Side chains at the interface of a nanobody and trehalose 6-phosphate phosphatase

An arginine on one of the target's helices was the most distinctive residue of this site. In the starting complex it lay against aromatic rings from the binder, paired with a binder glutamate, and sat close to the like charge of a binder lysine. The target was trehalose 6-phosphate phosphatase from Chloroflexota, and the binder was a nanobody of 115 residues. All structures and outcomes described here were predicted by computation, and none came from an experiment.

Target sequence: MPYAFDRLALVREVLGRSPLGLITDVDGTISEIAPTPREARVSPLCRRYLTFLCRHLALVAVVSGRSAAEVRDMLGVGGVVYIGNHGLERWIKNQAELSNNAPDYSGMIKSALEELSSRLSAEGVTIENKGLSLTIHYRLSPEPEMAEREILSAVAASDRAKDLRVVRGRLALNLLPPVEVNKGTAVLDLIRDYGLQGGLYLGDDLTDIDAFRAVRSTSRSSKFRGFAIGVTSAEMPEGLVREADLTLNGVSDVERFLRWLSQNVPRLD

Starting nanobody: QLQLVESGGGLVQAGGSMRLSCAASRNVGGYELGWHRQAPGKQRELVAKIFFVLTDYADSVKGRFTISRDNTKNTVYLQMNSLKVEDTAVYYCAAEFGYGVNVYWGQGTQVTVSS

A model of the two together, with the target as the first chain:
């Protein structure tokens, strides 16, 4: 897939479309992967560019595996649409609200957490409660491959957790409710709800491939024109580049790209 | 749970055509749908897949097979033209919600191409 800075003429064609949206993941895209989720940070420059873009685009959104409240607190940019828990919730009117037609699975998640907390105590394995999903982190395990297998076994053996969907992340396993919501469905909803005619999606992980496919299929089947941009790294999943239209080299390149966007989007005066 | 039921298989002469259908028990509009096949003594292989309007085909069937879907009937189709003896296999319908997540499978339908 071509490097995005080698194809800026194509990107400019998308920037000329109105309404225009920018949709991005956070971790590994606009924030470096950190040893723990709490340590991840978005740079002040990146926040400044996103603030500027919110004033000139019809939509600036993040779609994250983090809870909507957490990603909003982490980024701290007014005017951004925050979609959390892999598409299950959206930050609206100062609170997290369930996505359209999503049942409230918080009780199922709480029940699974209680059982798994008693079974998963290995070094470097932690469980993050996100309210509507769980993430089991094992990046800090001395043996991550063994840790992954032990976690999968514990989930399969748990009457409270076995019906959750297991979705791989970066040295992490996401336990999601059995509902047909993901980053792709969130992107389709945003394109529809904001009437987007142009758009860019930035992502770095397996769950972003669903969003890539949403952008690409909509661009082929409607008046909408958009690009899926894969953010590459040493830890990038197999298939990320294949499913993207364009690439960027890491989080620092994303910051450079956001600066370029800020200089090149049509201005609202 | 999502259930998938294939139909349309059977015996056909080489050079002939056949259309497979797969009916889903509920709405699959957001799913990647596909056809796989397994010939005797071989591993199951992808034949074709579709996500909205995005299609992909195995090299061995490009230009001869066409995947399509009708979301109002919750059905995916495989139109097979210019059939060859090596297309003989059990054909399985597949549905996947989300990249790299669990795949639902149908029971399979036999396609036999005679020379």
């Amino acid at each position: 897939m071509p490097y995005a800075f080698d194809r800026l003429a194509l990107v400019r064609e998308v920037l000329g479309r109105s309404p225009l949206g920018l949709i991005t993941d956070v971790d590994g895209t606009i924030s470096e992967i950190a040893p723990t989720p709490r340590e991840a940070r978005v740079s002040p420059l990146c926040r400044r560019y996103l603030t500027f873009l919110c004033r000139h685009l019809a939509l600036v959104a993040v779609v994250s595996g983090r809870s909507a409240a957490e990603v909003r607190d982490m980024l701290g940019v007014g005017g951004v649409v925050y979609i959390g828990n892999h598409g299950l919730e959206r930050w609206i009117k100062n609170q997290a609200e369930l996505s359209n037609n999503a049942p409230d699975y918080s009780g199922m998640i709480k029940s699974a957490l209680e059982e798994l907390s008693s079974r998963l105590s290995a070094e470097g394995v932690t469980i993050e409660n996100k309210g509507l999903s769980l993430t089991i982190h094992y990046r800090l395990s001395p043996e991550p491959e063994m840790a992954e297998r032990e976690i999968l076994s514990a989930v399969a053996a748990s009457d409270r957790a076995k019906d959750l969907r297991v979705v791989r992340g970066r040295l992490a396993l996401n336990l999601l409710p059995p509902v047909e919501v993901n980053k792709g469905t969130a992107v389709l909803d945003l394109i529809r709800d904001y009437g987007l005619q142009g758009g860019l999606y930035l992502g770095d992980d397996l769950t972003d491939i669903d969003a890539f496919r949403a952008v690409r299929s909509t661009s082929r089947s409607s008046k909408f024109r958009g690009f899926a941009i894969g953010v590459t790294s040493a830890e990038m999943p197999e298939g990320l580049v294949r499913e993207a239209d364009l690439t960027l080299n890491g989080v620092s390149d994303v910051e450079r790209f956001l600066r370029w966007l800020s200089q090149n989007v049509p201005r609202l005066d | 749970q999502l259930q998938l039921v294939e139909s349309g298989g059977g015996l056909v002469q080489a050079g002939g055509s056949m259309r497979l259908s797969c009916a889903a028990s509920r709405n699959v509009g957001g799913y990647e749908l596909g056809w796989h096949r397994q010939a005797p003594g071989k591993q199951r292989e992808l034949v074709a897949k579709i996500f909205f309007v995005l299609t992909d085909y195995a090299d061995s069937v490009k230009g001869r097979f066409t995947i399509s879907r009708d979301n109002t009937k919750n059905t995916v189709y495989l139109q097979m033209n210019s059939l060859k003896v090596e297309d003989t296999a059990v054909y399985y319908c597949a549905a996947e919600f989300g990249y790299g997540v669990n795949v639902y499978w149908g029971q399979g339908t036999q396609v036999t191409v005679s020379s």

Numbering ran sequentially along each chain and followed no antibody scheme. Each mutant was made from the best design so far, the incumbent, and compared with it.

The first mutant combined F97→Q and G98→N in CDR3. F97 had rested against the target's E180, V181, N182 and T185, while G98 only grazed N182 and D210. Once these swaps were made, the binder was predicted to grip the target more loosely than the incumbent did. It could not be placed reliably, and the effects of losing the ring and enlarging the glycine could not be separated.

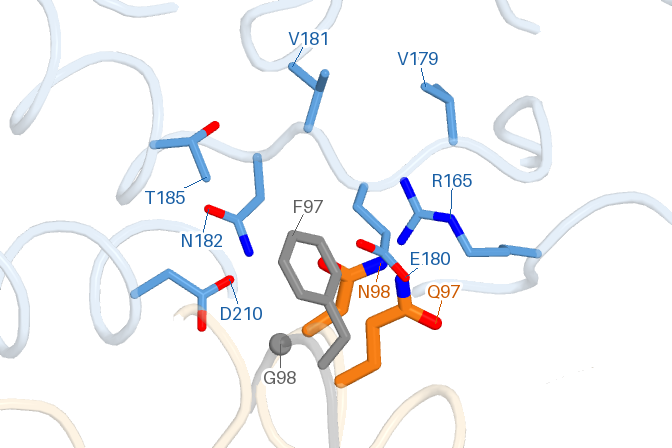
F97→Q and G98→N laid onto the earlier pose, with old side chains in gray, new ones in orange, and target residues including E180, N182, T185 and D210 in blue. Here and below, any dashes link polar atoms that lie close in one sampled model; a bond that most other predictions lack is treated as absent in the text.

F97→N changed only the ring that lay along target residues E180 to N182 and T185. This swap yielded a looser binder in the prediction, with no dependable pose. A small polar amide probably could not replace the broad surface that phenylalanine offered to this loop.

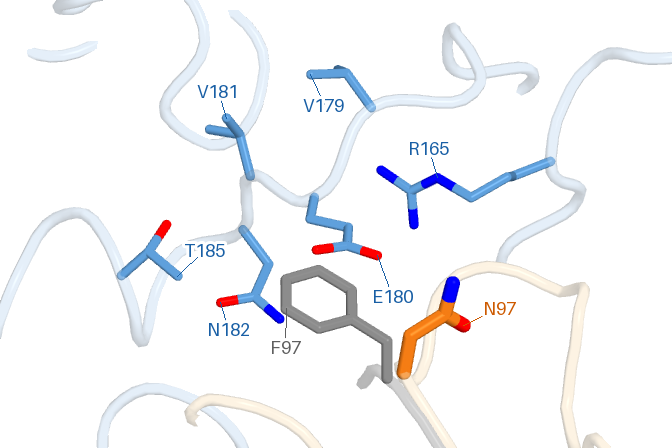
F97→N laid onto the earlier pose, beside target residues E180, V181, N182 and T185.

In CDR2, F51→L replaced a ring that leaned on the target's R213, the helical arginine introduced above. Relative to the incumbent, the swap weakened the computed association. The new contacts were uncertain, but a flat ring can stack against arginine in a way that branched leucine cannot, which may have been the difference.

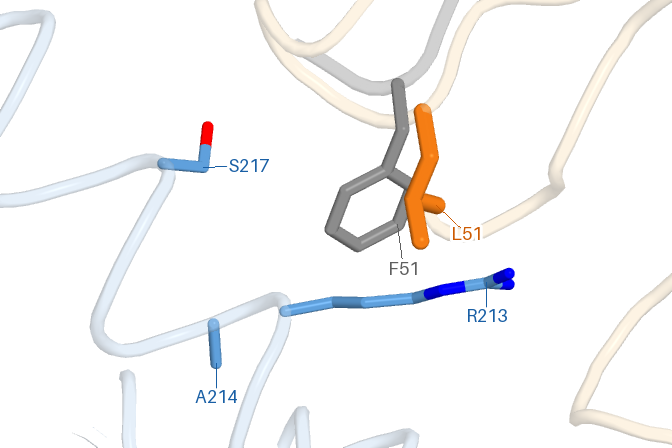
F51→L with target residues R213, A214 and S217.

L54→Q, also in CDR2, altered a leucine that touched S217 and R220 farther along the same target helix. This mutant was predicted to be a weaker binder than the incumbent, and its position on the target was unresolved. Glutamine's polar tip may have been a poor substitute for leucine against the aliphatic stem of R220.

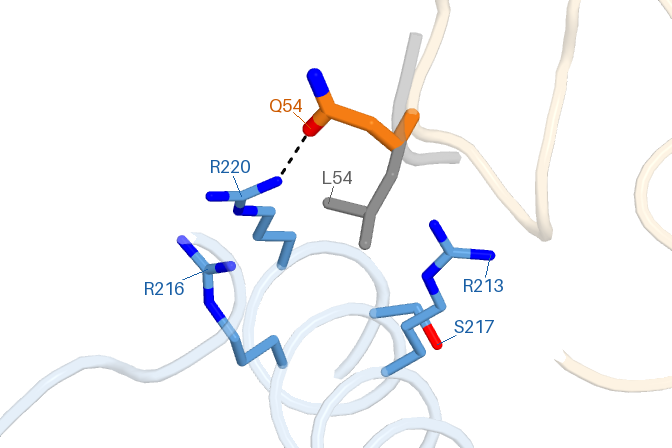
L54→Q with target residues R213, R216, S217 and R220.

F51→Y added a hydroxyl to the ring beside the target's R213. With this swap, the binder was expected to hold on about as tightly as the incumbent, which kept its place. Tyrosine still lay against R213, suggesting that the ring did the work and the hydroxyl added little.

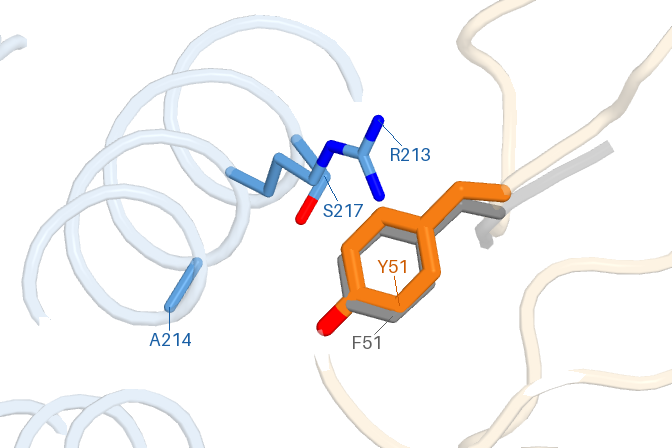
F51→Y with target residues R213, A214 and S217.

F97→L and Y99→R came together in CDR3. F97 had covered the target loop around V181, while Y99 had touched L206, I209 and R213 and made a backbone hydrogen bond to D210. The pair yielded a looser predicted binder, for which no trustworthy complex emerged. Leucine offered less surface, and arginine brought positive charge toward hydrophobic residues and R213, so either swap might have been responsible.

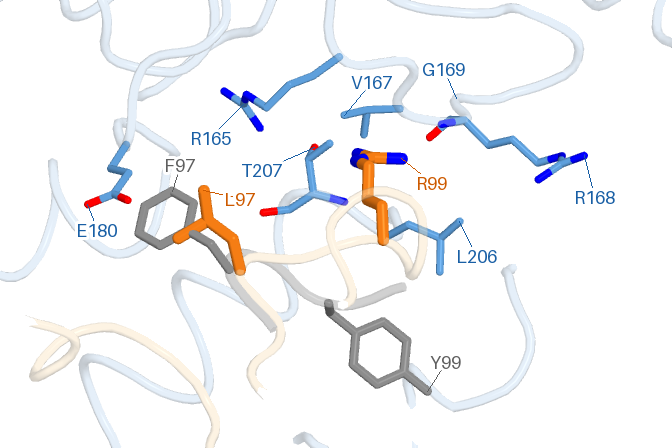
F97→L and Y99→R laid onto the earlier pose, near target residues R165, V167, E180 and L206.

F51→M put a flexible, sulfur-containing chain in place of the ring on the target's R213. The swap weakened the modelled association relative to the incumbent and left the pose in doubt. Since leucine and methionine both fell short while tyrosine held level, this position seemed to need an aromatic ring, beyond mere hydrophobicity.

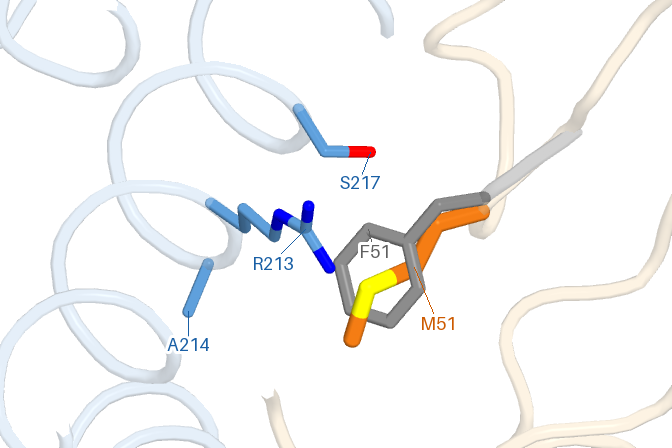
F51→M with target residues R213, A214 and S217.

L54→I moved the branch point of the side chain that met the target's S217 and R220. The mutant was computed to be a weaker binder than the incumbent, and no firm contacts could be assigned. Isoleucine matches leucine in size and is similarly nonpolar, so shape was the likely cause.

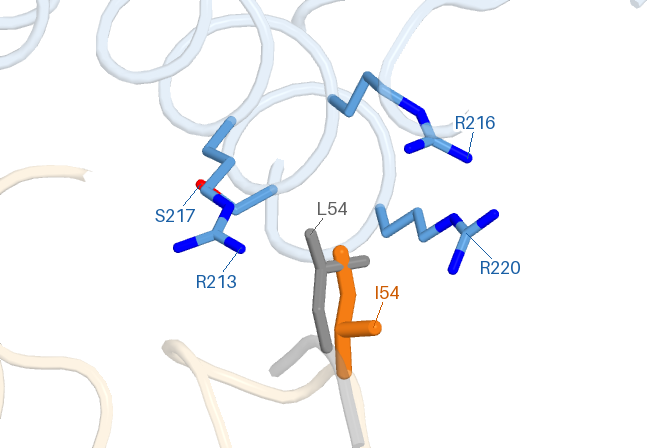
L54→I with target residues R213, R216, S217 and R220.

L54→V shortened that same side chain facing S217 and R220. Once it was made, the predicted grip was looser than the incumbent's, again without a reliable pose. Valine, like isoleucine, branches next to the backbone, and perhaps neither could put its bulk where leucine met the helix.

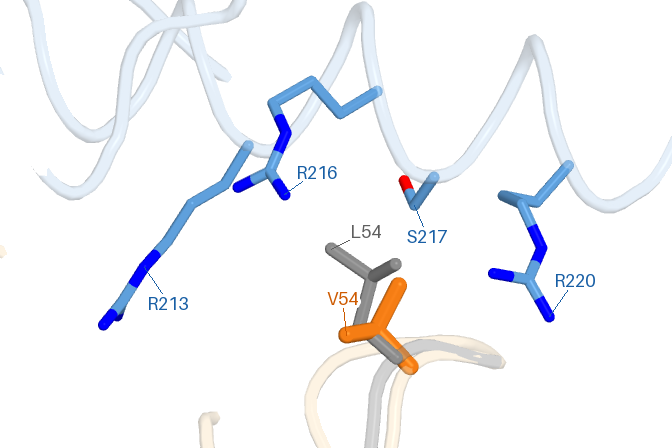
L54→V laid onto the earlier pose, with target residues R213, R216, S217 and R220.

Y99→D put an acid in place of the ring that contacted the target's L206, I209 and R213. Applied to the incumbent, it gave a looser binder by prediction, with no settled geometry. A carboxylate would be costly to bury against leucine and isoleucine, and the target's nearby D210 may also have repelled it.

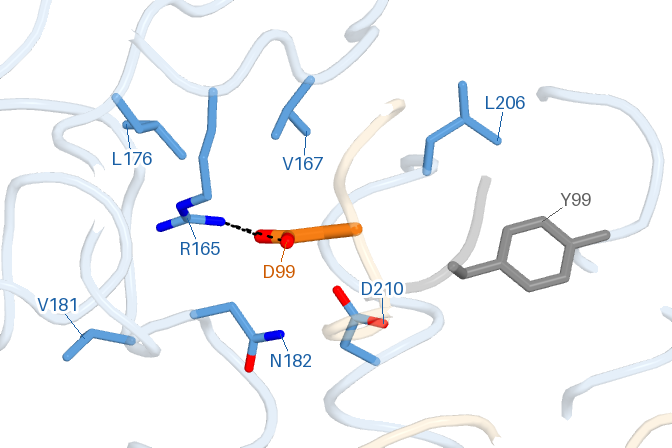
Y99→D with target residues including V167, N182, L206 and D210.

G100→D introduced an acid one position along CDR3, where glycine had made no lasting contact with the target. Relative to the incumbent, it greatly strengthened the predicted association, and the swap was carried forward. D100 lay against the target's R165 and formed a salt bridge with it. The binder's V101 gained contacts with V166 and R168 and a backbone-to-backbone hydrogen bond with V166, although Y99 lost its hydrogen bond to D210. The charge pair probably anchored CDR3 alongside the target strand. Aspartate thus fared very differently at adjacent positions, apparently because of what each one faced.

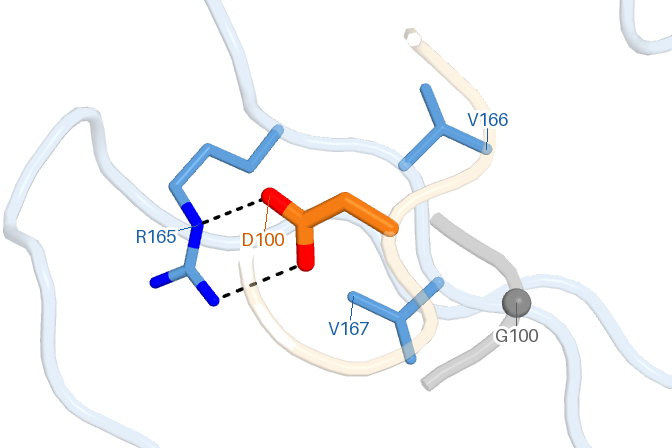
G100→D with target residues R165, V166 and V167, the old binder laid onto the new pose.

Y99→V trimmed a tyrosine that, in the new incumbent, touched the target's L206 and I209. This mutant was predicted to be a stronger binder and became the incumbent. Valine kept those contacts, touched D210 as well, and restored the backbone hydrogen bond to it. A compact nonpolar group plausibly suited the hydrophobic patch, as the charged replacements would not have, while letting the backbone settle. Valine was tried only with D100 present.

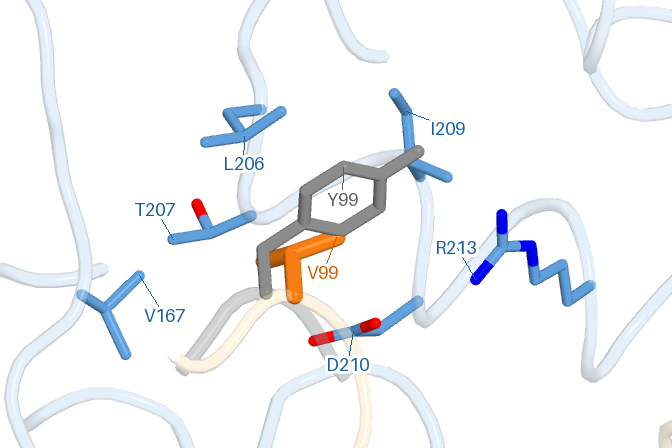
Y99→V with target residues including L206, I209, D210 and R213.

E32→D in CDR1 was paired with L54→Y. E32 had formed the salt bridge with the target's R213, and L54 now rested on R216, S217 and R220. With both swaps made, the binder was predicted to grip far more loosely than the incumbent. D32 kept the salt bridge, but Y54 only brushed R216 and R220. The binder's F52 left L188 and gained S221, V53 lost S221, and N102 gained a hydrogen bond to the backbone of the target's V166. The bulky tyrosine may have displaced CDR2, though the shorter acid could have contributed too.

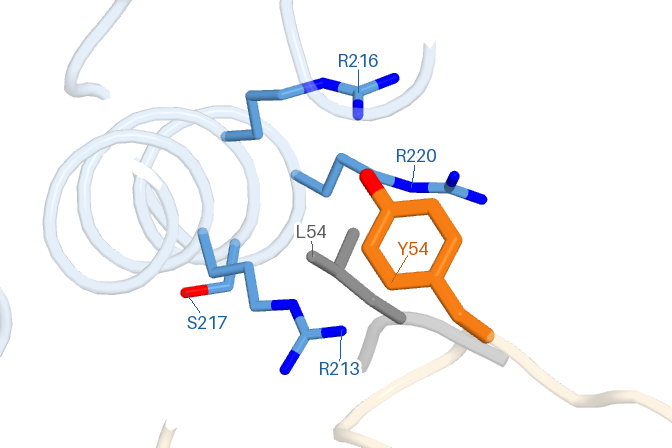
L54→Y with target residues R213, R216, S217 and R220.

G98→A added a methyl group to the CDR3 glycine that skimmed the target's N182 and D210. This yielded a far looser binder in the prediction, one that could not be positioned with confidence. Such faint contacts did not explain so large a loss. The loop may have needed a backbone conformation favored by glycine, or had no room for a side chain, and either would also fit the earlier mutant containing G98→N.

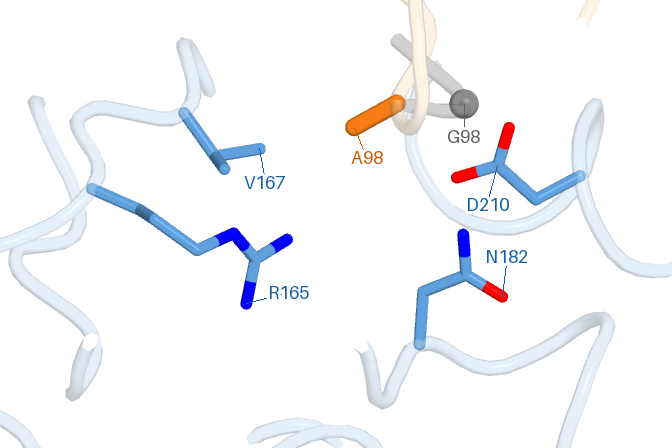
G98→A with target residues R165, V167, N182 and D210.

G30→Y and F52→G added a ring to CDR1 and removed one from CDR2. G30 had no consistent target contact, whereas F52 had lain against L188 and S217. Together the swaps strengthened the computed association relative to the incumbent, and both were kept. Y30 settled against the target's T185 and L188, G52 scarcely reached S217, and the binder's V53 gained a backbone hydrogen bond to S217. One loop seemed to take over L188 from the other, perhaps freeing CDR2 to adjust against the helix, but neither swap was tested alone.

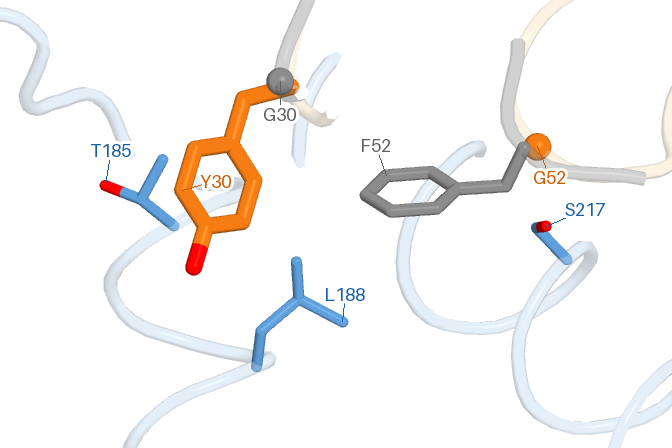
G30→Y and F52→G with target residues T185, L188 and S217.

The best design overall carried G30→Y, F52→G, Y99→V and G100→D. It was predicted to bind far better than the starting nanobody, and its interface was modelled with confidence.

Final nanobody: QLQLVESGGGLVQAGGSMRLSCAASRNVGYYELGWHRQAPGKQRELVAKIFGVLTDYADSVKGRFTISRDNTKNTVYLQMNSLKVEDTAVYYCAAEFGVDVNVYWGQGTQVTVSS

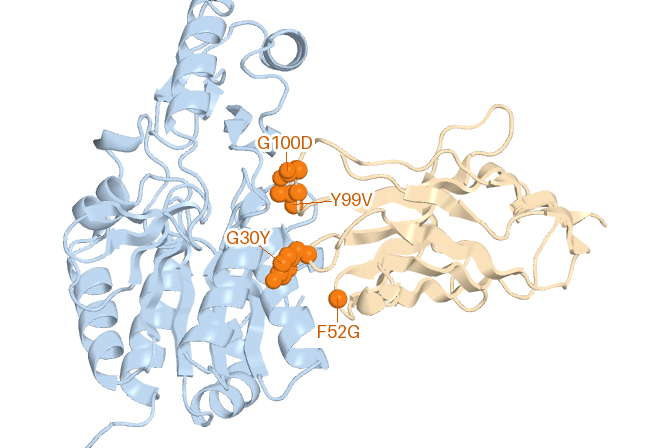
The whole final complex, with the target in pale blue, the binder in pale orange, and side chains that differ from the start as orange spheres.

Against this target, the predictions favored a CDR3 with phenylalanine at 97 along the target's E180 to N182 loop, glycine at 98, a compact nonpolar residue at 99 against L206 and I209, and aspartate at 100 to pair with R165, with V101 bonded to the adjoining strand. Along the target helix bearing R213, they favored an aromatic ring at binder position 51 and leucine at 54. Tyrosine at 30, covering T185 and L188, was favored in combination with glycine at 52. The binder's R26 and Y31 engaged E180 and its E32 paired with R213, although no mutant isolated their worth.

The changes to avoid, by prediction, were a small polar residue at 97, even a methyl group at 98, an acid and possibly any charge at 99, and nonaromatic side chains at 51. At 54, no polar, differently branched or bulkier replacement that was tried gave a mutant as good as the design with leucine.